# Substitutions in a helical minibinder against a Rhodobacterales integrase arm-type DNA-binding domain-containing protein

Target sequence: MPSLRLTRKSVDALPLTTAGQEFYRDDILRGFGVRVGTRSKVFFAEGQVDRQTKRVSIGRADVIAVDVARKRALGLLSAMAAGRDPSADRRALRS

Starting binder sequence: MTEMEELQERWRRLSEEYDTIQRGHDRVEAEIRAEGGLSVAEQAARYAPYDDAFEEYERGVAEWWRRFDALIAAAS

All structures and effects on binding described here were predicted by computer from modelled interfaces, and none was measured.

## 1. V61Q

Val61, in the binder's second helix, only grazed Ser57 and Ile58 on a strand of the target. Replacing it with glutamine was expected to hurt, and the starting design remained the parent, the design on which the next substitution was made.

The candidate could not be placed on the target with confidence, so there were no new contacts to read. Possibly a longer, polar side chain was hard to accommodate so close to the strand, where its amide would have needed hydrogen-bond partners.

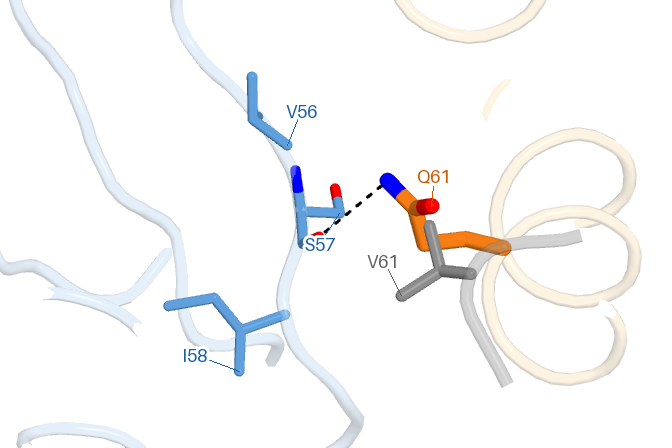
V61Q beside target Val56, Ser57 and Ile58, with the old side chain in gray, the new one in orange and the target's residues in blue. These views use one predicted model apiece and draw its polar contacts as dashes; the description keeps to bonds found in a majority of the models.

## 2. Y57F

The binder's Tyr57, one turn earlier in the same helix, rested against the target's Ser57. With phenylalanine there, the candidate ranked worse and was set aside.

Again no reliable binding mode emerged. Phenylalanine keeps the ring and lacks only the hydroxyl, which suggests that the polar tip of the tyrosine helped seat it against the strand.

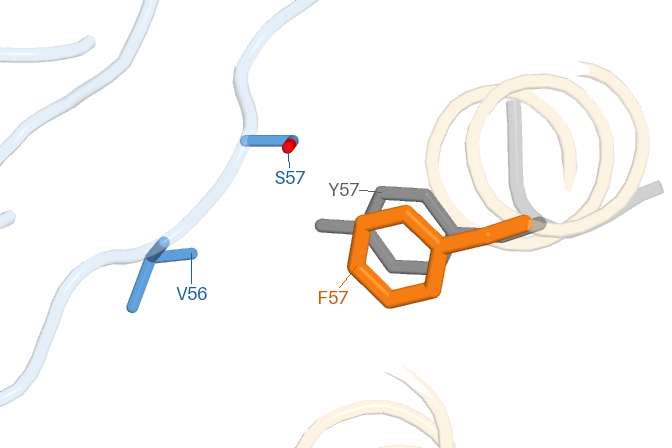
Y57F with target Val56 and Ser57.

## 3. S15M

Ser15, in the first helix, made only glancing contact with target Lys54 and Val56. Methionine at this position gave a far better predicted binder, which became the parent.

Met15 lay against both target residues. Elsewhere, binder Asp51 met target Arg39, and binder Trp64 met target Ser87. The likely explanation is that a long, flexible, nonpolar side chain filled space that serine could not, covering the valine and the aliphatic stem of the lysine. Methionine also suits a helix better than serine does.

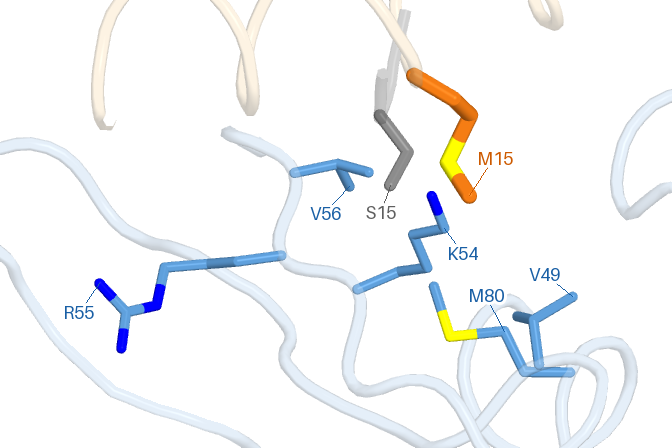
S15M among target Val49, Lys54, Arg55, Val56 and Met80.

## 4. A44R

Ala44, in the second helix, had no lasting contact with the target. Arginine was predicted to be advantageous here and was carried forward alongside Met15.

Arg44 donated a hydrogen bond to the backbone of target Thr18 and leaned on target Thr38, while binder Val61 settled against target Ser57. Both threonines lie in loops, where backbone carbonyls are often free to accept a hydrogen bond. The gain probably came from reach, with arginine spanning a gap too wide for alanine.

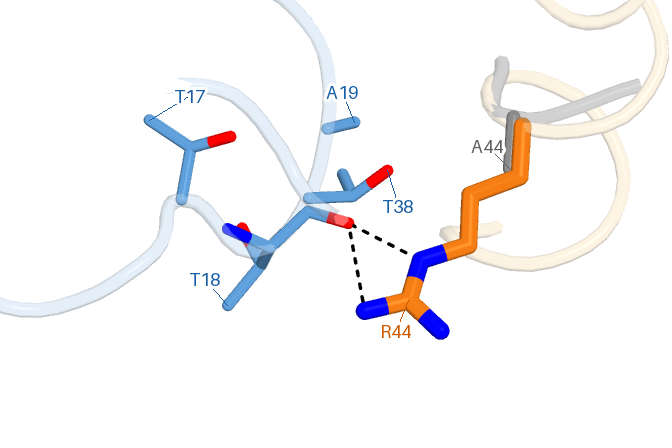
A44R with target Thr17, Thr18, Ala19 and Thr38.

## 5. R59A

Arg59, also in the second helix, did not engage the target. Trimming it to alanine left the ranking essentially unchanged, and the parent was retained.

Ala59 was equally uninvolved. Binder Gln8 picked up target Ala88, while binder Tyr18, Asp51 and Val61 lost their packing against target Arg35, Arg39 and Ser57, respectively. These distant changes had little net effect, and the interface seemed not to need the arginine.

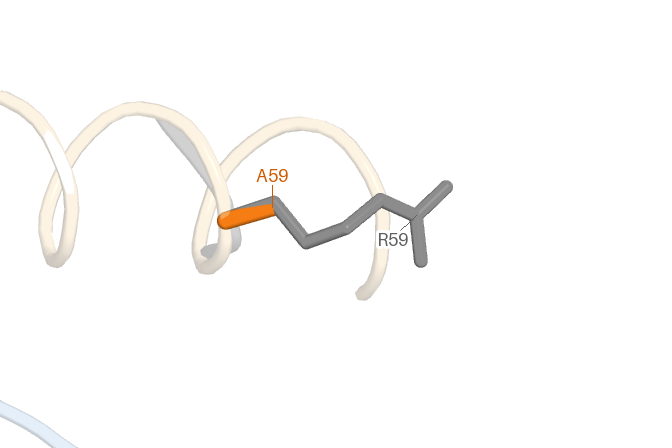
R59A, with no target residue near enough to be drawn.

## 6. Q22M

Gln22, in the first helix, was hydrogen-bonded to Gln21 in a target loop. The change to methionine was predicted to be severely damaging and was not kept.

Met22 lay against target Phe23 instead, and the hydrogen bond was gone. Binder Tyr18 also lost its packing with target Arg35 and Val56, and binder Gln43 left target Ala19. New contacts, including a salt bridge from binder Asp19 to target Lys54, did not compensate. I would infer that the glutamine's amide helped hold this helix in register, a job that nonpolar contact could not take over.

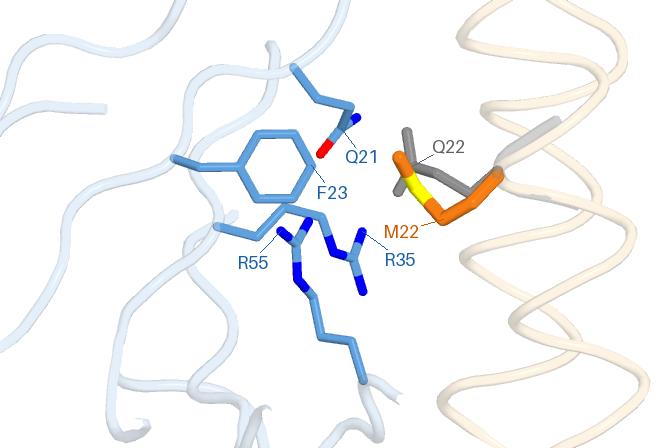
Q22M with target Gln21, Phe23, Arg35 and Arg55.

## 7. E29R

Glu29 sat farther along the first helix, with no regular partner on the target. Reversing its charge with arginine was predicted to be tolerated but brought no advantage, so the parent stood.

Arg29 found no partner either. Binder His25 gained contact with target Gly20, and binder Asp51 lost target Arg39. The position was presumably too far from the target for its charge to matter much.

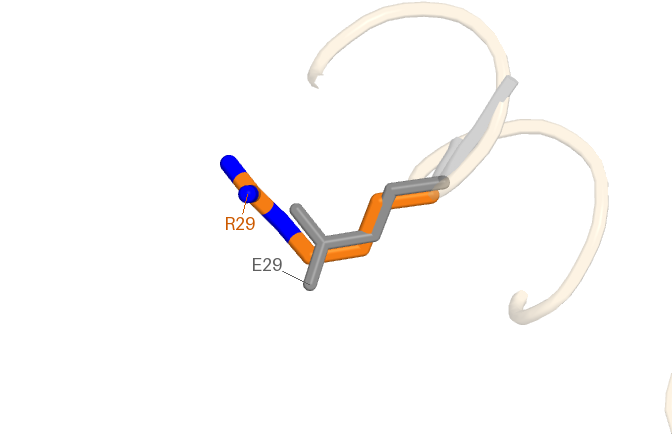
E29R, with no target residue within drawing distance.

## 8. Y18D

The binder's Tyr18, in the first helix, lay across target Arg35, Arg55 and Val56 and was hydrogen-bonded to Arg35. Aspartate in its place made a far poorer predicted binder, which was dropped.

Asp18 did form salt bridges with both arginines, and binder Gln22 gained a hydrogen bond to target Arg55. However, position 18 no longer reached Val56, and binder Gln43 and Asp51 lost target Ala19 and Arg39. Charge complementarity was apparently a poor trade for the ring. An aromatic face can stack against arginine and cover a valine, whereas a short carboxylate buries little surface and is costly to strip of water.

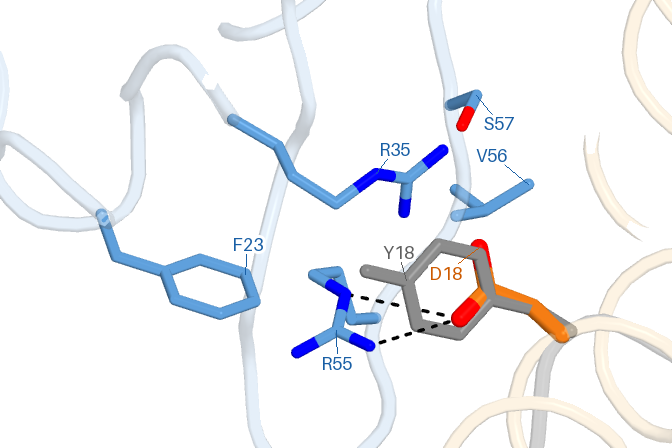
Y18D with target Phe23, Arg35, Arg55, Val56 and Ser57.

## 9. D19S

Binder Asp19 had formed a salt bridge with target Lys54 in the starting design, but held no persistent contact in the current parent. The serine candidate ranked about level with that parent and was not adopted.

Ser19 also stayed free of the target. As with E29R, binder His25 gained target Gly20 and binder Asp51 lost target Arg39, so those contacts may simply have been marginal. The earlier salt bridge appeared dispensable in this background.

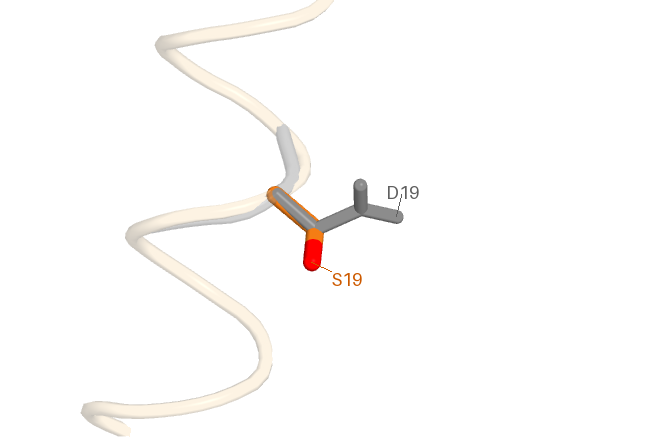
D19S, with no target residue close enough to show.

## 10. Q22R

This candidate returned to binder Gln22, the hydrogen-bond partner of target Gln21, and put arginine there. The substitution was expected to hurt badly, and glutamine stayed.

No dependable complex was predicted. Arginine can donate hydrogen bonds, but it is longer and would bring positive charge near target Arg35 and Arg55. Taken with the methionine result, this suggested a site suited to a neutral, polar side chain of glutamine's size.

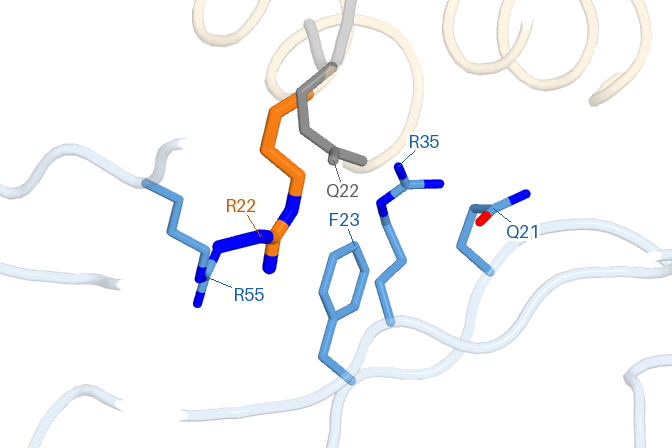
Q22R with target Gln21, Phe23, Arg35 and Arg55.

## 11. F54Y

The binder's Phe54, in the second helix, rested on target Arg35. Adding a hydroxyl to make tyrosine gave a candidate that ranked far worse and went no further.

Tyr54 kept Arg35 and also reached target Gln21, but binder Gln22 lost its hydrogen bond to that glutamine. Binder Tyr18 lost its packing against target Arg35 and Val56, although the bridge from binder Asp19 to target Lys54 returned. The hydroxyl probably crowded a snug cluster, disturbing the same first-helix residues whose replacement had been so costly.

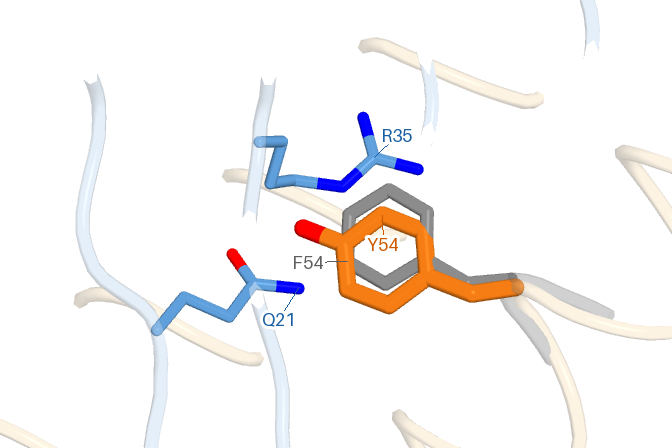
F54Y with target Gln21 and Arg35.

## 12. Q8R

Gln8, early in the first helix, just brushed target Asp85. Arginine made no appreciable difference to predicted binding, and the parent was kept.

Despite the nearby carboxylate, Arg8 formed no salt bridge or other stable contact, and binder Gln43 lost target Ala19. At what was probably an exposed edge, a flexible charged side chain may have been just as well off in water.

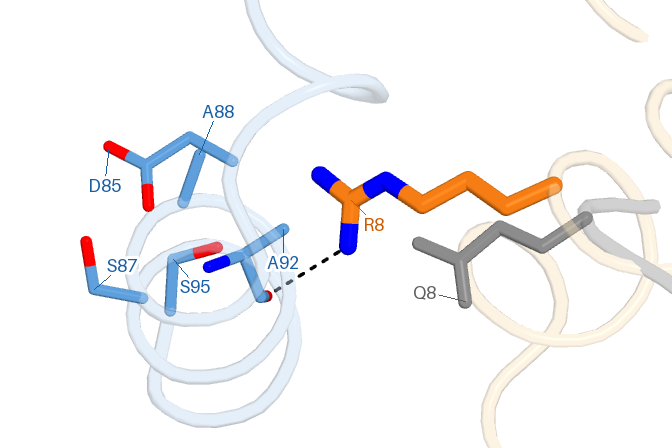
Q8R with target Asp85, Ser87, Ala88, Ala92 and Ser95.

## 13. Y47F

Tyr47, in the second helix, covered Ala19 and Gly20 in a target loop. Phenylalanine was predicted to be tolerated, with no real gain, so tyrosine remained.

Phe47 covered the same residues, and the familiar exchange recurred, with binder His25 gaining target Gly20 and binder Asp51 losing target Arg39. Alanine and glycine leave the loop's backbone accessible to a flat ring, and the hydroxyl seemed to add little.

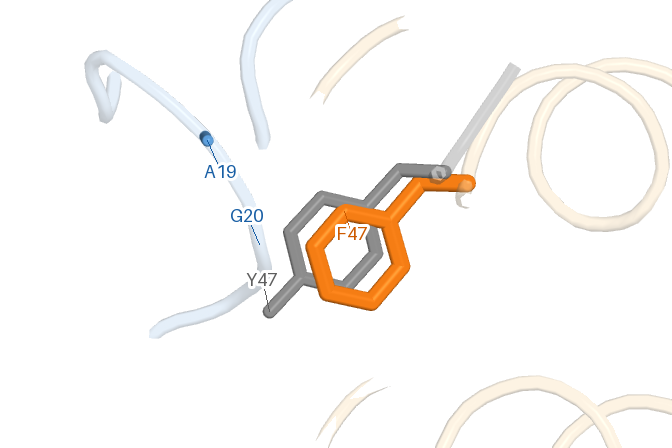
Y47F with target Ala19 and Gly20.

## 14. Y18R

Binder Tyr18, with its hydrogen bond to target Arg35 and its ring against Arg35, Arg55 and Val56, was next replaced by arginine. This was predicted to be highly damaging, and the candidate was discarded.

Its position on the target could not be established with any certainty. Repulsion from the target's arginines is plausible, but aspartate had also fared very poorly. The simplest reading of both results is that the site depended on tyrosine's broad, uncharged ring.

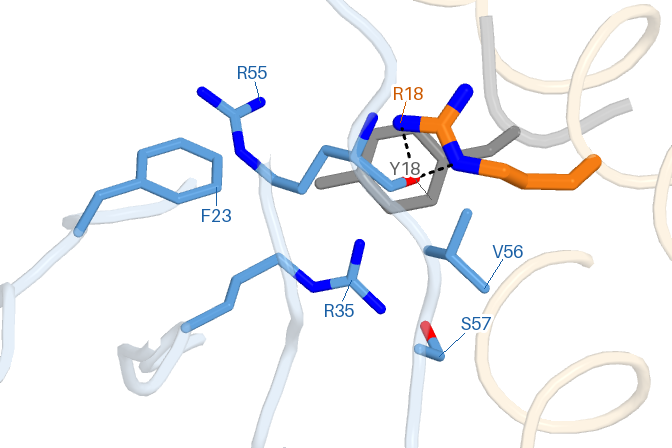
Y18R with target Phe23, Arg35, Arg55, Val56 and Ser57.

## 15. W64T

Trp64, in the second helix, had touched target Ser87 in an earlier parent but had no consistent contact in this one. With threonine there, the candidate ranked better and became the parent, retaining Met15 and Arg44.

Thr64 itself did not engage the target. Instead, binder Met15 reached target Met80, binder His25 met target Gly20, and binder Trp65 formed a hydrogen bond to the backbone of target Ile58. Removing a bulky, unengaged ring may have let the neighbouring residues settle closer, though the contacts do not establish that mechanism.

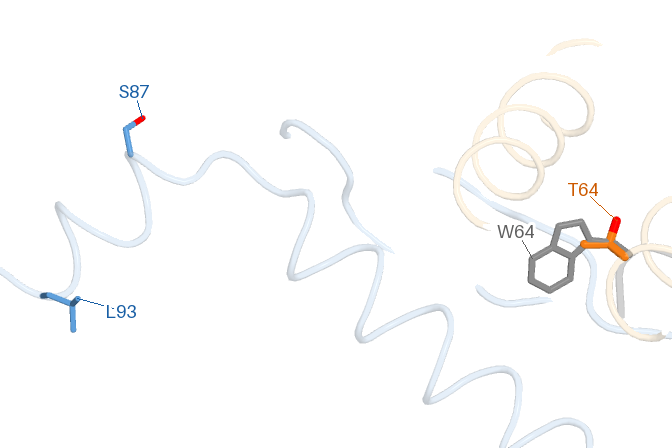
W64T with target Ser87 and Leu93.

## 16. Y57I

In this parent, binder Tyr57 both lay against target Ser57 and hydrogen-bonded to its backbone. The isoleucine candidate was a much poorer predicted binder and was not taken forward.

Ile57 lost hold of the target, and the binder moved to a different position. Binder Met15 traded target Met80 for Ser87, binder Tyr18 slid from target Arg55 and Val56 to Ser57, and binder Glu58 met target Arg60. Neither isoleucine nor the earlier phenylalanine has a hydroxyl, so the tyrosine probably anchored the helix by presenting that group to the strand's backbone.

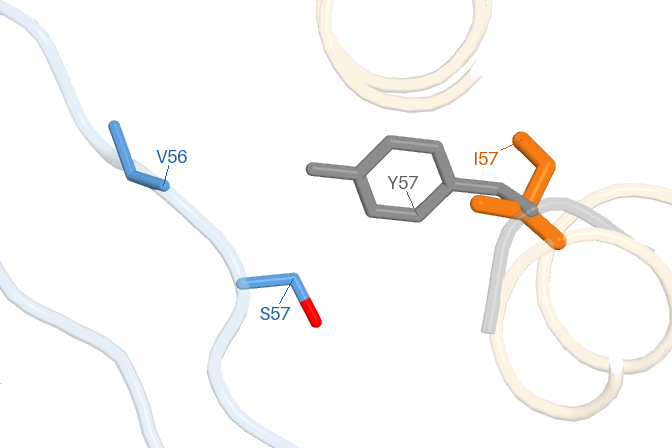
Y57I with target Val56 and Ser57.

## 17. E55D

Glu55, in the second helix, lay alongside Arg39 in a target loop and formed a salt bridge with it. Shortening it to aspartate had little effect on the ranking, and the parent was left as it was.

Asp55 kept the salt bridge but lost the packing. The charge pair was presumably the useful part, with the arginine flexible enough to meet either acid.

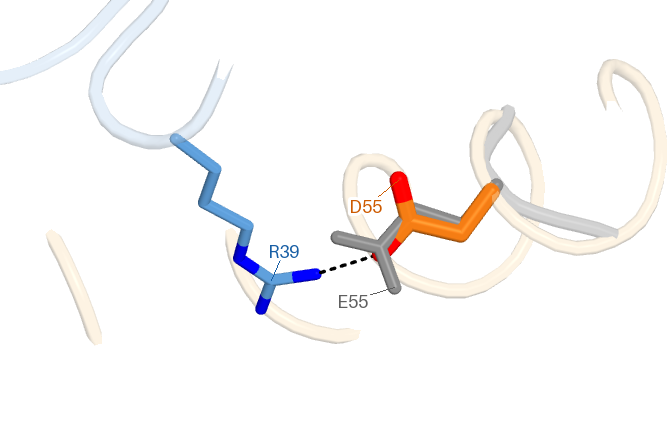
E55D with target Arg39.

## The best design

The best design carried S15M, A44R and W64T. It ranked far better than the starting design, and its interface was predicted with confidence.

Its sequence: MTEMEELQERWRRLMEEYDTIQRGHDRVEAEIRAEGGLSVAEQRARYAPYDDAFEEYERGVAETWRRFDALIAAAS

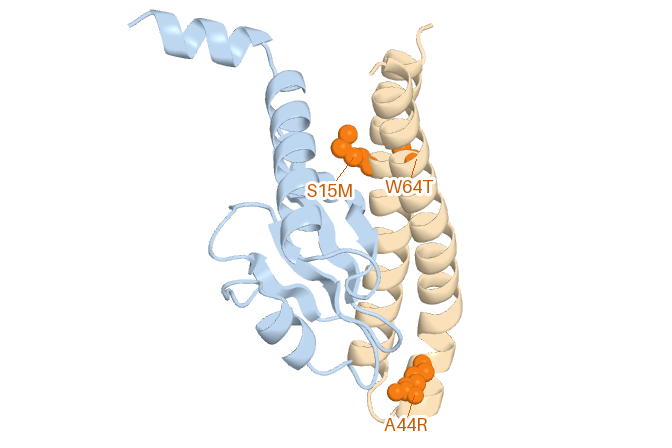
The whole final complex, with the target in pale blue, the binder in pale orange and the side chains that differ from the start as orange spheres.

## What this target wants from a binder

Against the target's strands, the predictions favored aromatic rings and precisely placed polar groups. The binder's most sensitive positions were Tyr18 across target Arg35, Arg55 and Val56, Phe54 on target Arg35, Gln22 paired with target Gln21, and Tyr57 at the backbone of target Ser57. Valine was preferred to glutamine at binder position 61.

Around that core, they favored a long nonpolar side chain at position 15, reaching target Val56 and Met80, and arginine at 44, reaching the backbone of target Thr18. Threonine did better than tryptophan at 64. Either ring tested served at 47, over target Ala19 and Gly20, and either acid at 55, opposite target Arg39. Binder Trp11 and Trp65 against target Leu76, and the salt bridges from binder Asp52, Glu58 and Asp69 to target Arg39, Arg35 and Arg72, also belonged to the modelled interface, but were never varied.

The predictions argued against putting either charge at binder position 18, replacing the amide at 22, adding a hydroxyl at 54 or removing it at 57. Altering the charge at the unengaged positions 8, 19, 29 and 59 made little difference. New contacts were expected to help when they extended the interface and left its core in place.